Interviewer: The target is 4-diphosphocytidyl-2-C-methyl-D-erythritol kinase from Cupriavidus metallidurans: MTVGTALPPPELRNCPAPAKLNLFLHVTGRRPDGYHTLQTVFQLIDWSDTLHFHRRDDGVITRVTDIPGVPADTDLVVRAARAMQAASGTRFGVDIAIDKILPMGGGIGGGSSDAATTLLALNRLWGVNLPREELMRIGLSLGADVPVFVFGQNAFAEGVGEELTPVALPDSWFVVIHPRQHVPTAAIFSDERLTRNSPISIVADFAACTNKFAFGRNDLETIATAKFGEVARALEWLKNYSPHARMTGSGACVFARFEDEQTAQRVMERLPSEWDGRCVKSLSHHPLATFA

The starting design is an 82-residue minibinder: GDEEAIEYVEKFIENHIFANELEREVYELILEIMKKAKEEGSSEEQDEKIYDLYLFRLLILMAENDEEDRKEILEYLEKEEK

What is the site like?

Designer: The target offers hydrophobic side chains such as L38, V160 and F189, polar ones such as H182, T185 and R196, and a glycine-rich stretch around G105. All the structures and binding outcomes here are computed, not measured.

Interviewer: Each step edits the best design so far, the template. Does V9I, in the binder's first helix, bind better or worse than the start?

Designer: Neither, it's predicted to be about the same. Isoleucine adds a little hydrophobic bulk, but neither design can be placed reliably on the target. The start remains the template.

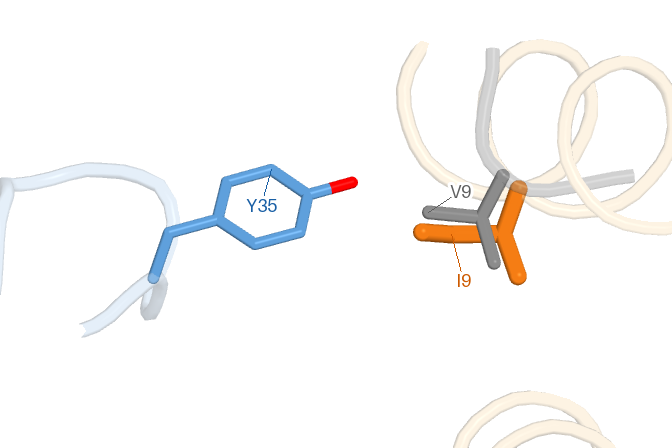
V9I with target Y35, showing the old side chain in gray, the new one in orange and the target in blue. These views use one predicted model apiece and draw its polar contacts as dashes; a bond that most other predictions lack is treated as absent in the text.

Interviewer: Is N65R, in a binder loop, worth pursuing?

Designer: No, it's predicted to bind worse. A short neutral amide becomes a long, positively charged side chain, but with both placements uncertain, contacts can't explain the loss.

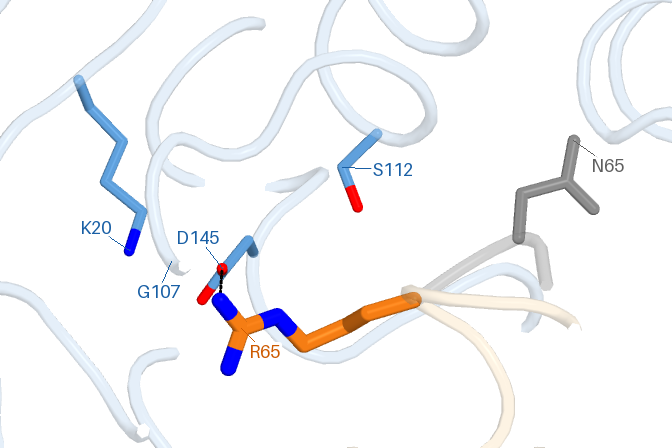
N65R with target K20, G107, S112 and D145, the old binder laid onto the new pose.

Interviewer: What's the outcome of Y8H with L61F?

Designer: A predicted reduction. Helix 1 gets a smaller ring and helix 3 gains an aromatic one. There is still no dependable binding arrangement, and neither edit can be blamed alone.

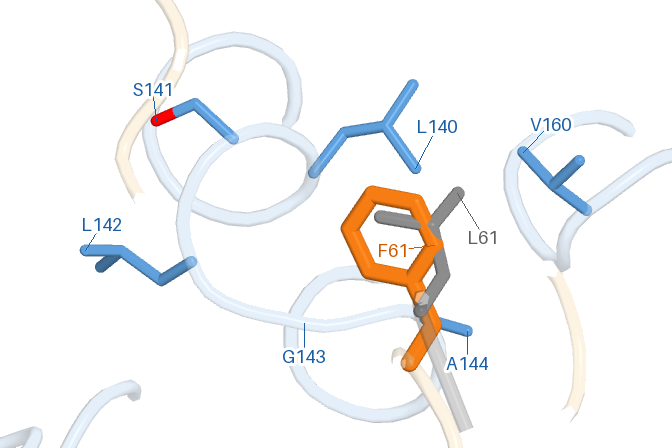
L61F with target L140 to A144 and V160.

Interviewer: Would Y8E with Y76L bind less well than the template?

Designer: No, it's expected to bind better, and both edits enter the template. The binder now has a defined placement, with its L76, in helix 4, against target S190. E8, in helix 1, makes no lasting contact. Leucine may fit that surface better than tyrosine, but the edits come together, so the credit can't be divided.

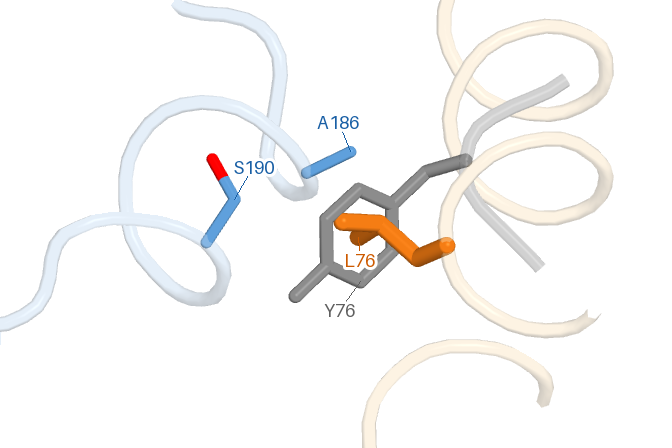
Y76L with target A186 and S190.

Interviewer: I'm deciding whether to order F56L. Better or worse?

Designer: Better; predicted binding improves, and the edit is kept. In helix 3, F56 has no consistent partner, whereas L56 meets target F189. The binder shifts: its D52 also reaches F189, its A19 meets L142, and its Y51 backbone hydrogen-bonds to H36, while its I17 leaves R137, I138 and S141. The smaller side chain may let the helix settle closer to F189.

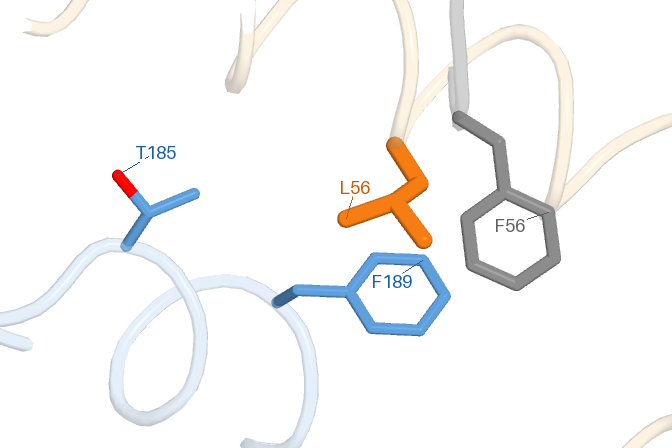
F56L with target T185 and F189.

Interviewer: Is L58P with L59I worth pursuing?

Designer: No, modelled binding is far worse. In the template's helix 3, L58 lies against target H36, T37, L38 and V160, and L59 against I188, F189 and L220. The variant has no reliable placement. Proline can break a helix and isoleucine branches close to the backbone, so either could disturb this hydrophobic face.

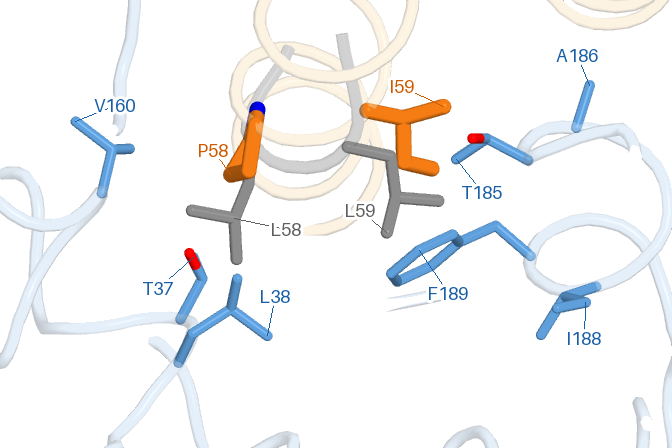
L58P and L59I with target residues including L38, V160, I188 and F189.

Interviewer: What's the outcome of L58F?

Designer: A reduction in predicted binding. The ring keeps target L38 and V160 and adds A144, but gives up H36 and T37. Nearby, binder Y54 loses target G34, and binder L55 trades H36 for V27. Phenylalanine is hydrophobic too, so leucine's shape probably matters.

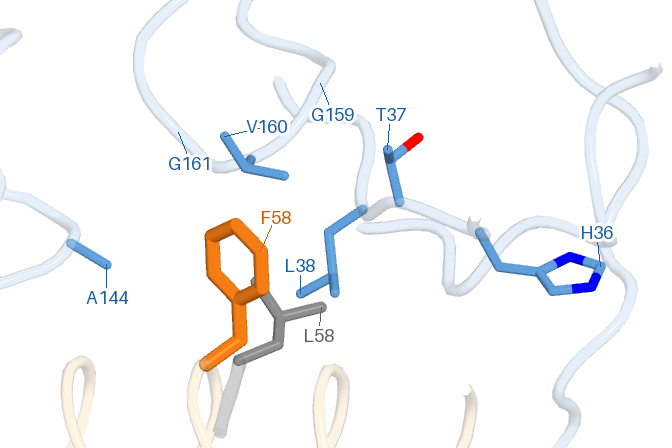
L58F with target residues including H36, T37, L38, A144 and V160.

Interviewer: Would E64N with I73H bind less well?

Designer: Yes, far less well by prediction. Binder E64, in a loop, hydrogen-bonds to the backbone of target G105 and G111, while I73, in helix 4, rests on target T185. After the edits, the placement is uncertain. Glycine-rich loops often cradle negative groups, so a shorter, neutral asparagine may fit poorly, though the more polar histidine could also contribute.

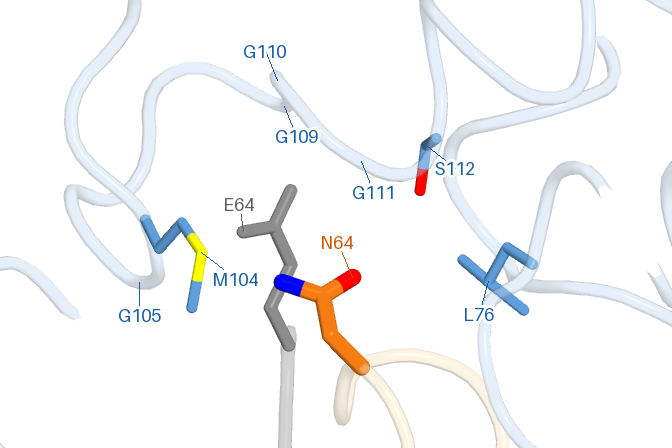
E64N with target residues including M104, G105 and G109 to S112.

Interviewer: Does D69R bind better or worse than the template?

Designer: Worse; computed binding drops sharply. D69, in helix 4, sits against target H182 and hydrogen-bonds to it. With arginine, the binder has no clear seat. Reversing the charge and lengthening the side chain probably spoils that close pairing.

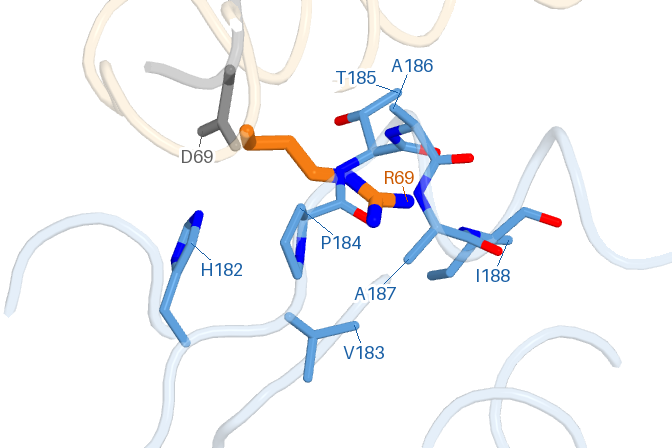
D69R laid onto the earlier design's pose, with target H182 to I188.

Interviewer: Is L59K worth pursuing?

Designer: No, it's predicted to bind far worse. Leucine nestles among target I188, F189 and L220, while the lysine variant can't be placed with confidence. Burying a charge in that hydrophobic patch is the likely cost.

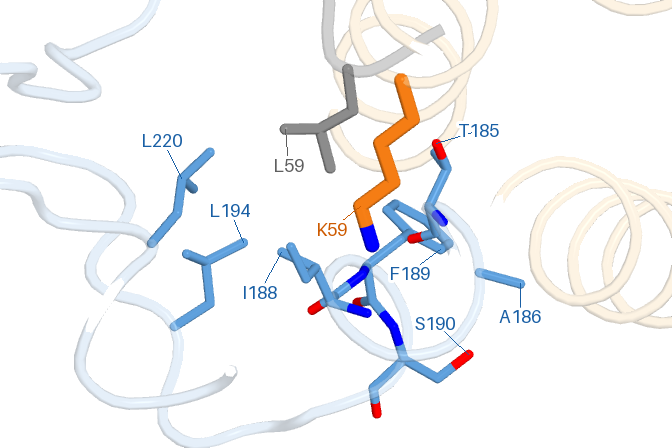
L59K laid onto the earlier design's pose, with target residues including I188, F189 and L220.

Interviewer: What comes of N65T with E72Y?

Designer: A large predicted reduction. Binder N65 hydrogen-bonds to target T185, which threonine only grazes. In helix 4, E72 skims target P184 and A186, whereas tyrosine rests on A186. Binder D69 gains contacts with P184 and T185, but binder L58 loses H36 and T37. The missing N65 bond may matter, though this pair doesn't isolate it.

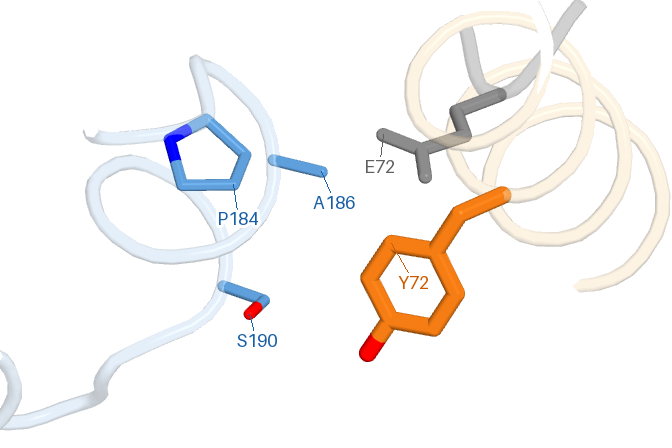
E72Y with target P184, A186 and S190.

Interviewer: Would L56Y bind less well?

Designer: Yes, less well in the model. Tyrosine loses leucine's contact with target F189, and the binder shifts, costing its D52 both the F189 contact and a salt bridge to target R196. Neither phenylalanine nor tyrosine holds a contact here, which suggests that a ring fits this position poorly.

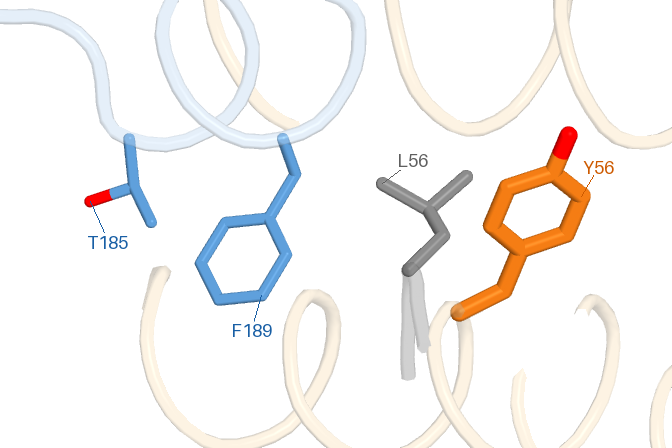
L56Y with target T185 and F189.

Interviewer: Suppose I order N65Y. Better or worse?

Designer: Worse; predicted binding drops. The hydrogen bond to target T185 goes, the tyrosine finds no regular partner, and binder D69 no longer lies snugly against target H182. The ring apparently can't reproduce the amide's geometry.

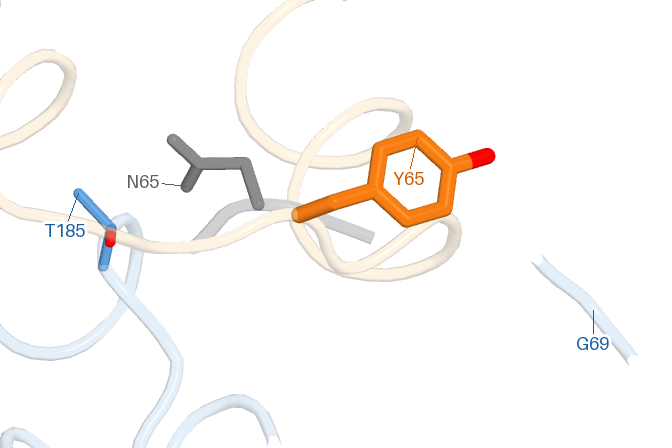
N65Y with target G69 and T185.

Interviewer: Is D69A worth pursuing?

Designer: No, it's expected to bind far worse. Alanine can't make aspartate's hydrogen bond to target H182, and the placement becomes unreliable. Since small and large replacements both fare badly, losing the carboxylate is a likelier explanation than crowding alone.

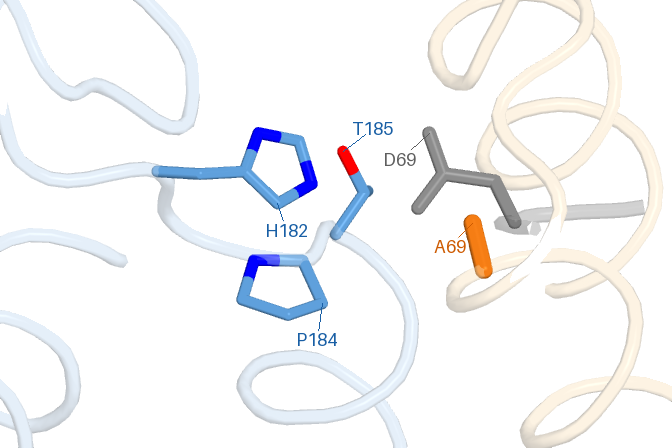
D69A with target H182, P184 and T185.

Interviewer: What's the outcome of N65S?

Designer: A large reduction in computed binding. Serine only brushes target T185, and binder Y51 loses its backbone bond to target H36. Like threonine, serine may be too short to bond as asparagine does. The contacts don't explain why it fares worse than tyrosine.

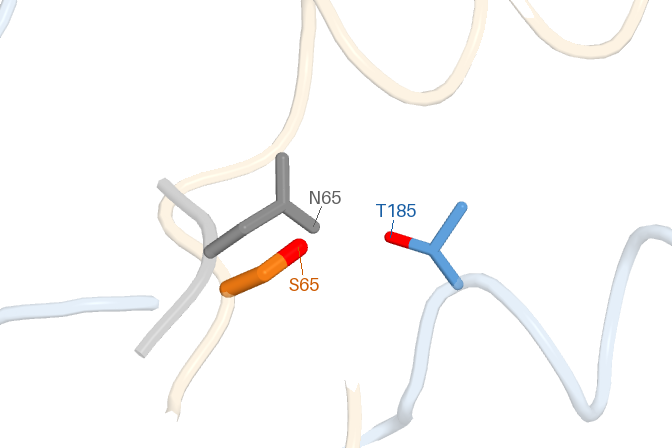
N65S with target T185.

Interviewer: Would D2P bind less well?

Designer: No, it's predicted to bind far better, and it joins the template. Neither residue, at the start of helix 1, has a persistent target contact. Elsewhere, binder H16 gains a hydrogen bond to the backbone of target S141, and binder I17 engages target R79. Binder A19 lets go of R79 and L142, and Y51 loses its bond to H36. Proline often suits a helix's first turn and may steady this one, but that is an inference about an indirect effect.

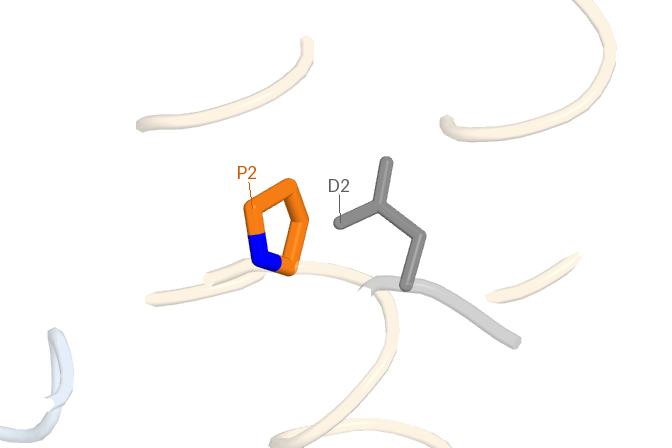
D2P, the old binder laid onto the new pose, with no target residue close enough to draw.

Interviewer: Does L61R bind better or worse than that template?

Designer: Neither, predicted binding is about the same, so leucine stays. In helix 3, L61 touches target A144. Arginine instead lies along V160 and hydrogen-bonds to the L140 backbone, while binder Y51 picks up target Y35. The gains and losses seem to balance.

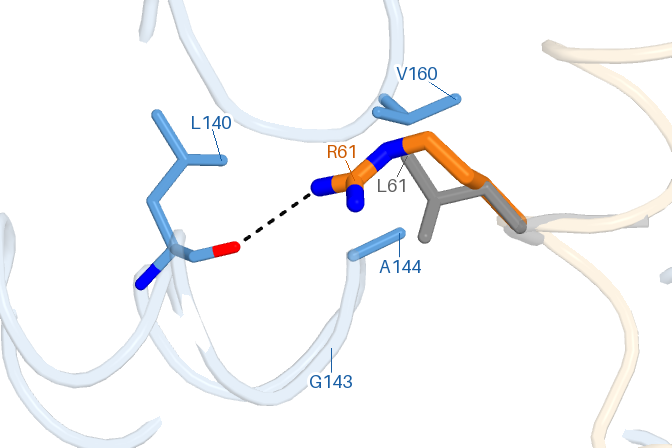
L61R with target L140, G143, A144 and V160.

Interviewer: Which design comes out best overall?

Designer: The one carrying D2P, Y8E, F56L and Y76L, predicted to bind far better than the start: GPEEAIEEVEKFIENHIFANELEREVYELILEIMKKAKEEGSSEEQDEKIYDLYLLRLLILMAENDEEDRKEILELLEKEEK

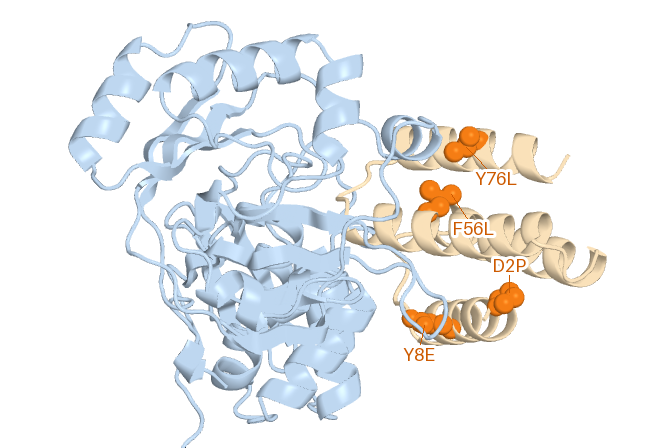
The final complex, with the target pale blue, the binder pale orange and the side chains that differ from the start as orange spheres.

Interviewer: So what does this target want from a binder?

Designer: The predictions favor an aliphatic face on helix 3, with binder L56 and L59 against target F189, L58 against L38 and V160, and M62 against L25 and L38. Around it, they favor polar groups of the right reach: binder E64 at the glycine-rich loop, N65 at T185 and D69 at H182. Binder D52 pairs with target R196, I17 meets R79 and S141, and L76 covers F189 and S190, though no edit isolates those positions, M62 or E64. Proline is favored at binder position 2, and position 61 accepts leucine or arginine.

They disfavor aromatic rings at binder positions 56 and 58, lysine at 59, and giving up N65's amide or D69's carboxylate. Proline within helix 3 is probably also best avoided.